The target is a carboxypeptidase regulatory-like domain-containing protein from a Gammaproteobacteria bacterium.

Target sequence: MFKRFLLIISLISIPSYAQELTSDITGTVSNTAGNNVSNARVVLTYEPTNSETVRVTGANGRFSFGGLKPGGPYTVSVSSADFNSEEVSNVNLVVGDTTRLNFILGSIDEVLLLLREQNV

Starting nanobody, numbered sequentially along the chain: QVQLQESGGGLVQAGGSLRLSCAASGTISSINRMGWYRQAPGKEREFVATITRGGNTFYADSVKGRFTISRDNAKNTVYLQMNSLKPEDTAVYYCAVRVFSKYDPLGIVDYWGQGTQVTVSS

The two are predicted to dock like this:
């Protein structure tokens, strides 16, 4: 005689890992002098569908995109009034992970060489 | 302001090829992304292809392997090479360019062309 099919106890679900089914992107926008860049426009594009989301940096120069579909590719583009625009393409997100992207923007007359160390 | 001039549409037999062109003029120092979209009668406008400022390309699944997007930065022109055309590719094709602008409340201004008709006969 099988005792109660202990299956009843197994119906207690493990706490949800639904939060691990998405990914995040966070980062900063600063200038070559090391100062935060406020009012930078950060555009996130999920390239397979061309879907876009926009953030604007505040005084701390930070931006965040939560609840993102894992995989990609994504493109993150940044622009501001006083500095050159920059972008990072072919960003692929790992499920349950946070990808950090730090942008350093040059003035309109500066060469934008520092970004390479942050994305490739 | 940015003005877009599209060309290269027309009537073509299934299996044929067309090359669309779109030349951007005006205040163009801040053009970032350029792309192609299409709208068939009675349908919503759909994404076809996009090319980033850095030259990275992305395609809708329906056109992968048949269409190629490219850009000529010296001419501020985007191209769409369309091969192995099918009747379902029949639509008005729109060029679009993205400009970041500090004077725009949303920080993004997208400019659209007038559209060029592509008709693929069976």
């Amino acid at each position: 005689m099988f005792k109660r099919f202990l299956l009843i106890i197994s119906l207690i679900s493990i706490p949800s890992y639904a939060q691990e089914l998405t990914s995040d992107i966070t980062g900063t926008v600063s200038n070559t002098a090391g100062n935060n860049v406020s009012n930078a426009r950060v555009v996130l594009t999920y390239e397979p569908t061309n879907s876009e989301t926009v953030r604007v940096t505040g005084a701390n120069g930070r931006f965040s995109f939560g609840g993102l579909k894992p995989g990609g590719p994504y493109t993150v583009s940044v622009s501001s009034a006083d500095f050159n625009s920059e972008e990072v393409s072919n960003v692929n997100l790992v499920v349950g992970d946070t990808t950090r992207l730090n942008f350093i923007l040059g003035s309109i007359d500066e060469v934008l060489l520092l970004l390479r160390e942050q994305n490739v | 302001q940015v003005q877009l001039q599209e060309s290269g549409g027309g009537l073509v037999q299934a299996g044929g090829s067309l090359r669309l062109s779109c030349a951007a003029s005006g205040t163009i120092s801040s053009i970032n992304r350029m792309g192609w979209y299409r709208q068939a009668p009675g349908k919503e406008r759909e994404f076809v292809a996009t090319i980033t400022r850095g030259g990275n390309t992305f395609y809708a699944d329906s056109v992968k392997g048949r269409f190629t997007i490219s850009r000529d930065n010296a001419k501020n022109t985007v191209y769409l090479q369309m091969n192995s055309l099918k009747p379902e590719d029949t639509a008005v094709y729109y060029c679009a360019v993205r400009v970041f602008s500090k004077y725009d409340p949303l920080g993004i201004v997208d400019y659209w062309g007038q559209g060029t008709q592509v008709t693929v006969s069976s």

All structures and outcomes here are computed predictions, and none is a laboratory measurement.

What does F100I, in the nanobody's CDR3, do?

This candidate is predicted to bind worse than the starting design, which serves as the reference until a candidate beats it. Phe100 rests against target Ser79, whereas the isoleucine version cannot be placed with confidence. A flat ring may cover this strand better than a short, branched chain.

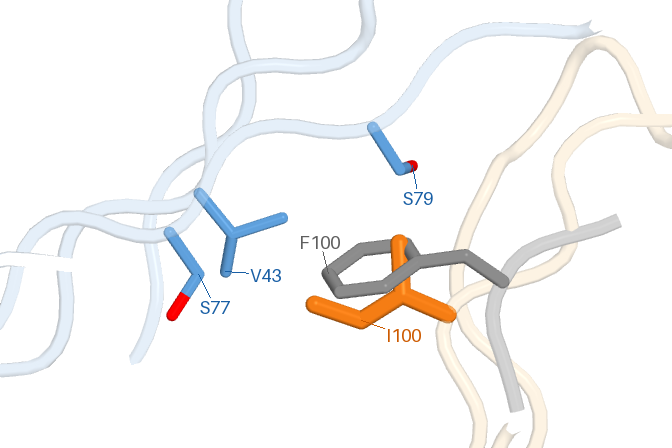
F100I, with the old side chain in gray, the new one in orange and target Val43, Ser77 and Ser79 in blue. The close-ups each come from a single predicted structure, whose polar contacts are dashed; the text follows the consensus of the predictions, so the two can differ.

How does R33V in CDR1 fare together with F100M and L106F in CDR3?

The predicted effect is strongly negative. In the reference, Arg33 forms a salt bridge with target Glu47, Phe100 meets target Ser79, and Leu106 grazes target Arg41. The candidate has no reliable pose. Losing the charge pair is a plausible cost, but the three edits cannot be separated.

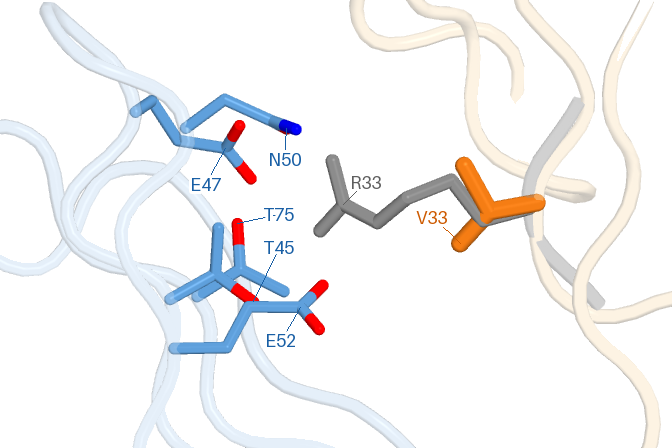
R33V laid onto the reference pose, with target Thr45, Glu47, Asn50, Glu52 and Thr75.

What happens with K102I in CDR3?

It comes out behind in the prediction. Isoleucine lies against target Ala81 just as lysine does, while elsewhere binder Asp110 ends up near the similarly charged target Glu52. That repulsion, or the loss of lysine's positive charge, may contribute.

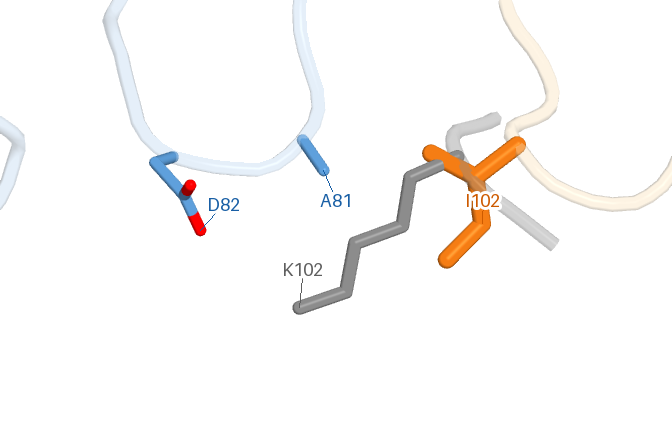
K102I beside target Ala81 and Asp82.

And F58I in CDR2?

The candidate is predicted to bind far worse. Phe58 sits against target Glu47 and Pro73, and with isoleucine no dependable arrangement emerges. Aromatic rings often stack well on proline, which a branched aliphatic chain probably cannot imitate here.

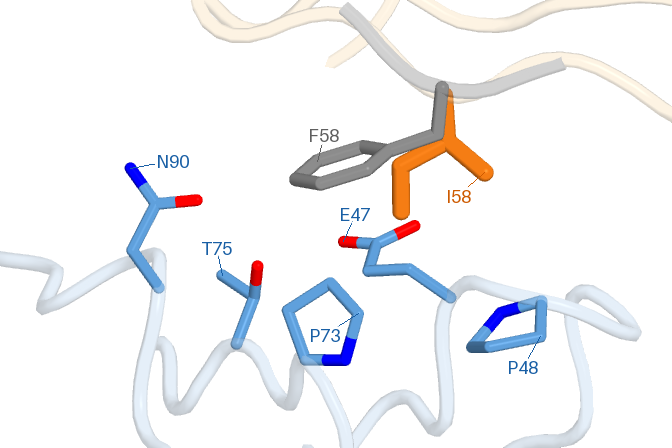
F58I superposed on the reference pose, with target Glu47, Pro48, Pro73, Thr75 and Asn90.

What comes of reversing a CDR3 charge with K102E?

The edit is predicted to be deleterious. Lysine's contact with target Ala81 disappears, and glutamate finds no lasting partner, although binder Arg98 gains packing against target Glu52. Since isoleucine keeps the Ala81 contact and also trails, that contact alone seems not to explain the preference.

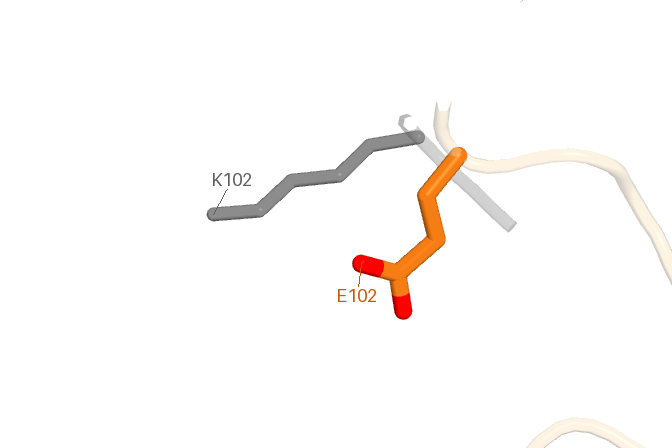
K102E with the old binder laid onto the new pose and no target residue close enough to draw.

How does an arginine in CDR2, F58R, compare?

It falls far behind in the prediction. The ring that lies on target Glu47 and Pro73 is gone, and the complex becomes uncertain. Arginine could in principle pair with the glutamate, but charge appears to be no substitute for aromatic packing here.

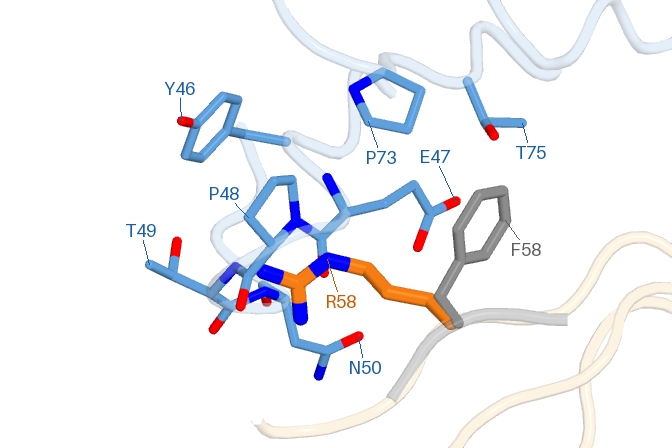
F58R overlaid on the reference pose, with target Tyr46, Glu47, Pro48, Thr49, Asn50, Pro73 and Thr75.

What is the effect of R98E in CDR3?

The predicted effect is large and negative. Arg98 forms a salt bridge with target Glu52, and the candidate has no trustworthy pose. The likely reason is that an attractive pair becomes two neighbouring negative charges.

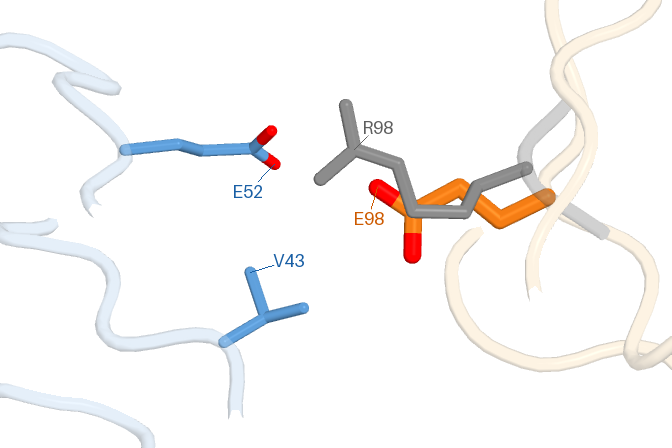
R98E with target Val43 and Glu52.

What if T50L in CDR2 is combined with F100W and L106I in CDR3?

Predicted binding is much worse, so the starting design remains the reference. There, Thr50 brushes target Glu47 and Asn50, Leu106 skims target Arg41, and Phe100 rests on target Ser79. The candidate cannot be positioned reliably. The larger leucine or tryptophan might crowd the interface, though neither is tested alone.

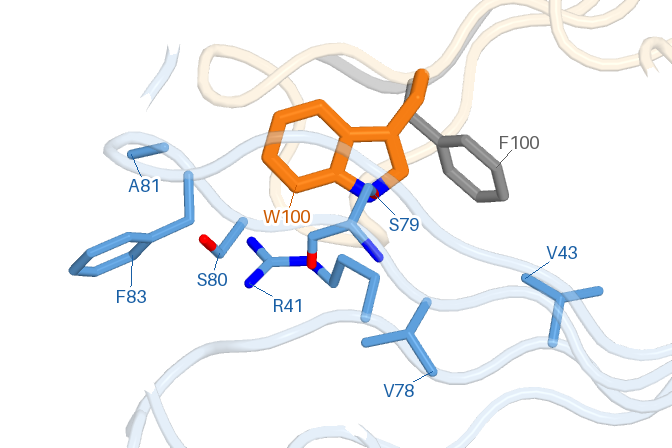
F100W laid onto the reference pose, with target Arg41, Val43, Val78, Ser79, Ser80, Ala81 and Phe83.

How does N32Y in CDR1 fare?

It comes out ahead in the prediction and becomes the reference. Asn32 hydrogen-bonds to target Glu87, whereas tyrosine lies against target Val43 and Glu52 and hydrogen-bonds to the latter. Binder Arg33 and Asn56 also gain hydrogen bonds to target Thr45 and Glu87 respectively, and binder Arg98 settles against target Glu52. Tyrosine probably suits this mixed patch because its ring covers nonpolar surface while its hydroxyl can donate to a carboxylate.

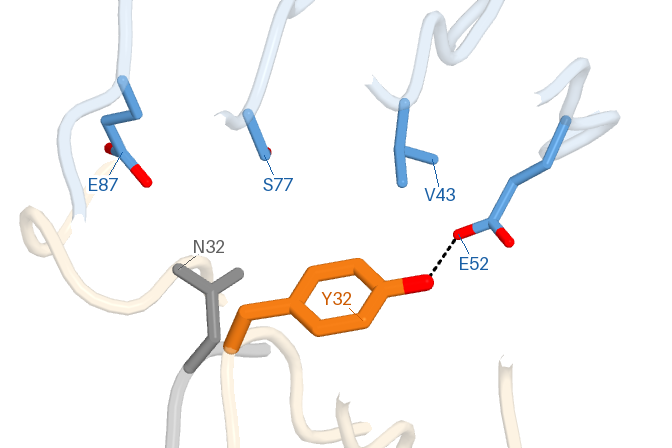
N32Y among target Val43, Glu52, Ser77 and Glu87.

With Tyr32 in place, what does F58N do in CDR2?

It is predicted to be highly deleterious. Small, polar asparagine replaces the ring on target Glu47 and Pro73, leaving no convincing pose. Three chemically different replacements give the same result, which suggests that the ring itself matters.

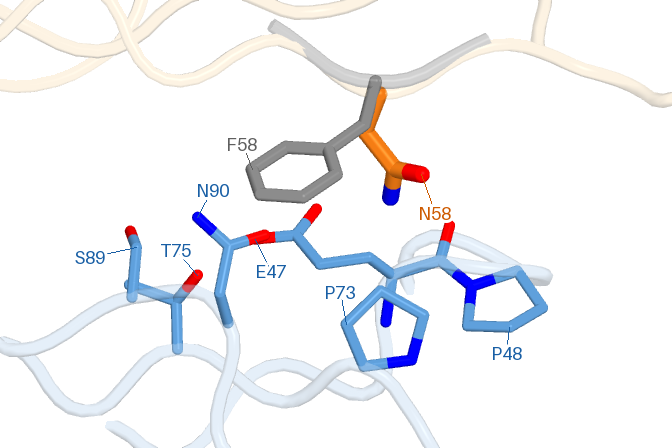
F58N superposed on the reference pose, with target Glu47, Pro48, Pro73, Thr75, Ser89 and Asn90.

What about one edit in each CDR: Y32I, F58Y and F100L?

This candidate comes out far behind in the prediction. Ile32 gives up target Val43 and Glu52 and only grazes Ser77 and Ser85. Phe100, which in this reference spans target Arg41, Val43, Ser77 and Ser79, gives way to a leucine lying on Ser85. Tyr58 keeps the packing on target Glu47 and Pro73 and adds a hydrogen bond to Asn90.

The nanobody also shifts: its Leu106 gains contact with target Arg41, but its Arg33 leaves target Thr45 and its Thr52 loses a hydrogen bond to target Glu87. Removing two rings may account for the drop, and the effect of F58Y alone is unknown.

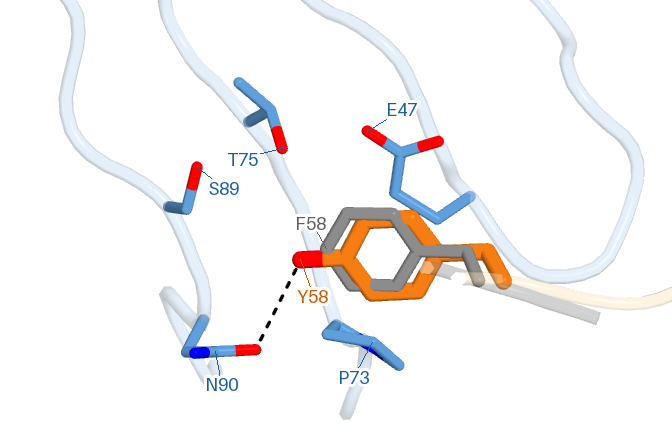
F58Y with target Glu47, Pro73, Thr75, Ser89 and Asn90.

What does K102Y change in CDR3?

The candidate is predicted to bind better, and Tyr102 joins Tyr32 in the reference. Before the edit, Lys102 only brushes target Arg41. Tyrosine spreads across target Arg41, Ser79, Ser80 and Ala81, hydrogen-bonding to Ser79 and the backbone of Ser80, although binder Ile108 loses contact with target Val43. A broad ring tipped with a hydroxyl seems to fit this site in a way that lysine, isoleucine and glutamate do not.

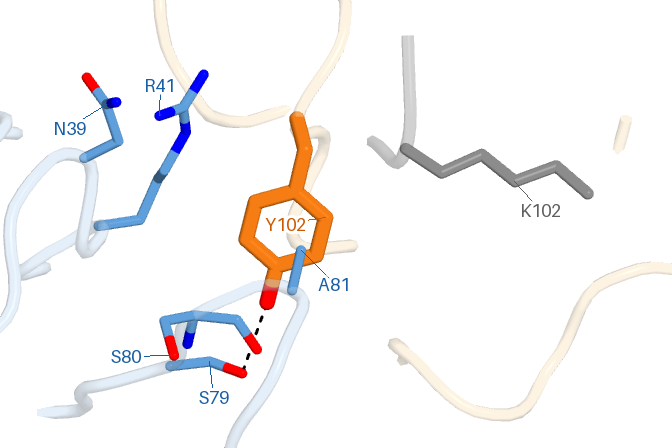
K102Y beside target Asn39, Arg41, Ser79, Ser80 and Ala81.

How do R98T, S101E and Y102K, all in CDR3, work out together?

Their predicted effect is strongly negative. The edits remove the arginine paired with target Glu52 and the tyrosine covering target Ser79 to Ala81, and replace Ser101, whose backbone hydrogen-bonds to target Arg41. No reliable pose results. Reverting to lysine probably costs something, given the previous candidate, but each edit's share is unresolved.

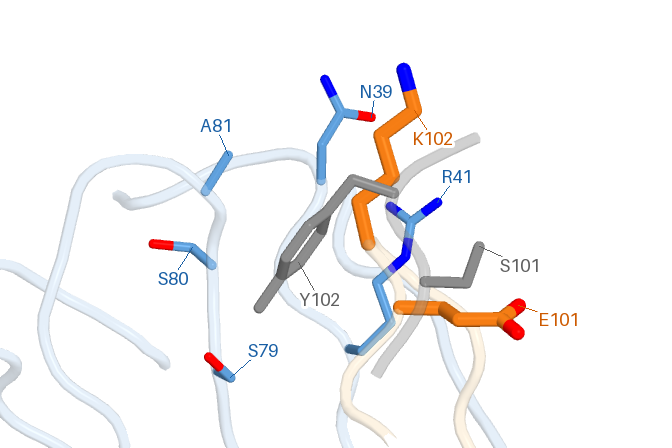
Y102K and S101E laid onto the reference pose, with target Asn39, Arg41, Ser79, Ser80 and Ala81.

What follows from R53K in CDR2 with S101D and I108V in CDR3?

The predicted effect is positive, and all three edits enter the reference. Lys53 hydrogen-bonds to target Ser85, where arginine only skims Ser85 and Glu87. Asp101 keeps the backbone hydrogen bond to target Arg41, and Val108 keeps the contact with target Val54. Binder Tyr102 adds its own backbone bond to target Arg41, while binder Arg33 loses a salt bridge to target Glu52. These modest changes do not clearly explain the gain or single out one edit.

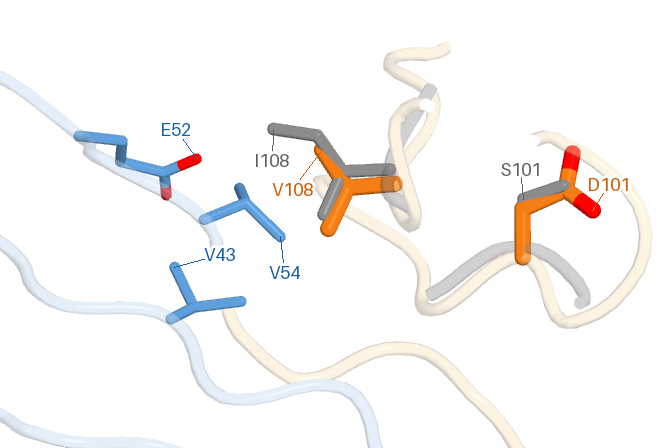
I108V and S101D, with target Val43, Glu52 and Val54.

Where does Y102D in CDR3 leave the design?

It is predicted to bind far worse. Aspartate hardly reaches target Arg41 and keeps none of tyrosine's hydrogen bonds or its packing on target Ser79, Ser80 and Ala81. Binder Tyr32 also loses its packing against target Glu52. A negative charge near an arginine apparently cannot make up for the ring's reach.

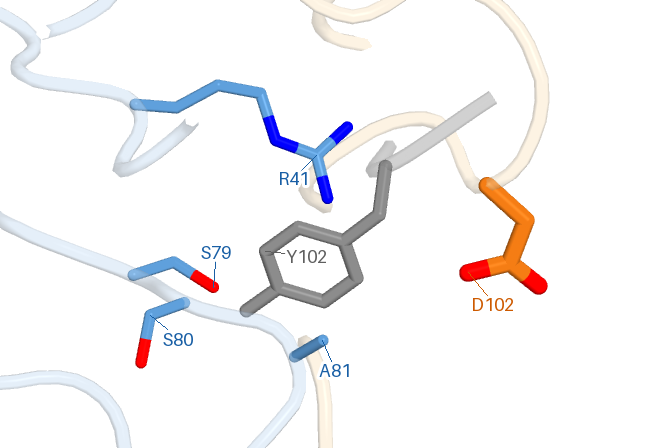
Y102D with target Arg41, Ser79, Ser80 and Ala81.

What of R33T in CDR1 alongside G107H and V108N in CDR3?

The combination is predicted to be strongly deleterious. Arg33 pairs with target Glu47 and both touches and hydrogen-bonds to target Thr45. Gly107 lightly meets target Arg41 and Val54, and Val108 rests on that valine. The candidate's placement is uncertain, and lost charge, added bulk or a polar group on a nonpolar contact could each contribute.

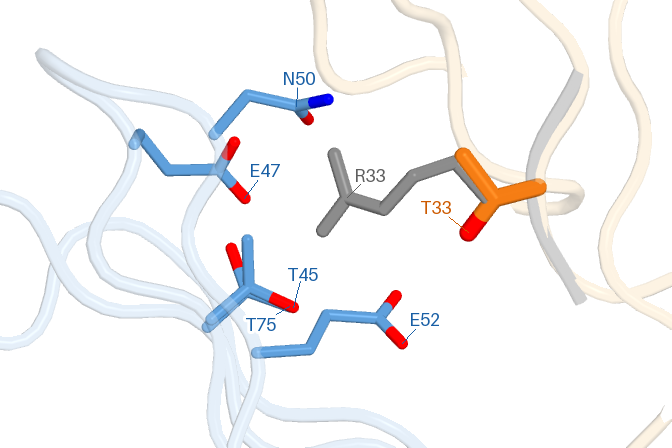
R33T overlaid on the reference pose, with target Thr45, Glu47, Asn50, Glu52 and Thr75.

How does a candidate with T27W in CDR1, G54S in CDR2 and Y102E in CDR3 compare?

It comes out far behind in the prediction. Binder position 27 has no lasting contact before or after. Ser54 keeps glycine's backbone hydrogen bond to target Glu87 and adds another bond and some packing there. Glu102, however, loses all of tyrosine's contacts with target Arg41 and Ser79 to Ala81.

Elsewhere, binder Pro105 and Gly107 gain backbone bonds to target Arg41, binder Leu106 meets target Val56, and binder Phe100 leaves target Val78. By analogy with Y102D, the missing tyrosine probably outweighs the new contacts, though its effect is not isolated here.

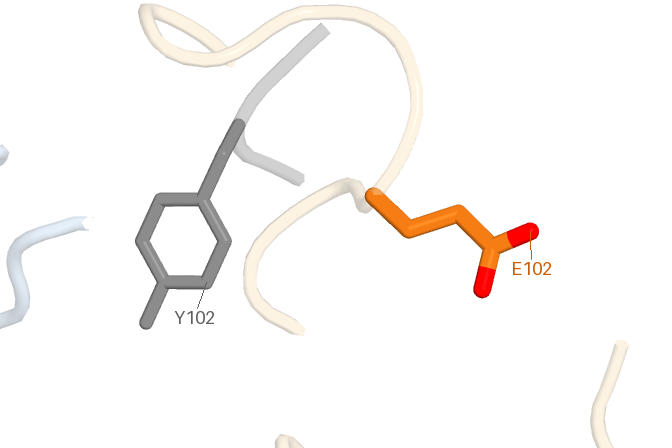
Y102E with the old binder laid onto the new pose and no target residue near enough to show.

Which design is best overall?

The nanobody carrying N32Y, R53K, S101D, K102Y and I108V is predicted to bind far better than the start, and its interface is modelled with confidence.

Its sequence: QVQLQESGGGLVQAGGSLRLSCAASGTISSIYRMGWYRQAPGKEREFVATITKGGNTFYADSVKGRFTISRDNAKNTVYLQMNSLKPEDTAVYYCAVRVFDYYDPLGVVDYWGQGTQVTVSS

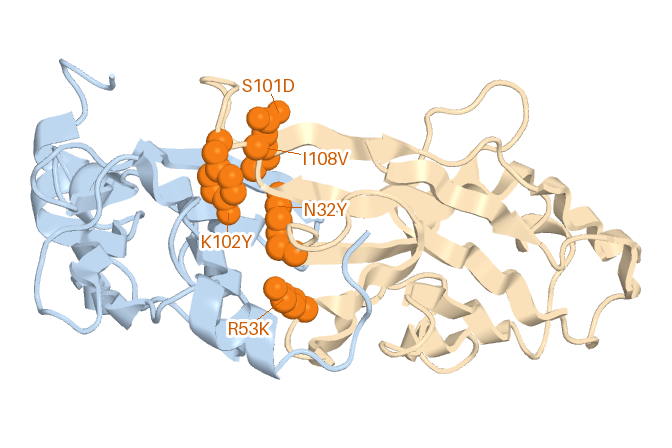
The whole final complex, with the target pale blue, the binder pale orange and side chains that differ from the start as orange spheres.

What does this target want from a binder?

The predictions favor aromatic rings at four binder positions: Tyr32 on target Val43 and Glu52, Phe58 on target Glu47 and Pro73, Phe100 across target Arg41, Val43 and Ser77 to Ser79, and Tyr102 on target Arg41 and Ser79 to Ala81. Both tyrosines also make hydrogen bonds. Positive charge is favored opposite two target glutamates, with binder Arg98 facing Glu52 and, on the evidence of combined edits only, binder Arg33 facing Glu47.

Around these, the modelled interface uses framework Tyr37 and Phe47 against target Asn50, CDR2 hydrogen bonds to target Ser85, Glu87 and Ser89, CDR3 backbone bonds to target Arg41, and nonpolar Val108 against target Val54. The predictions disfavor exchanging the four rings for nonaromatic side chains, placing an acid at binder position 98 or 102, and giving up these anchors in return for scattered contacts elsewhere.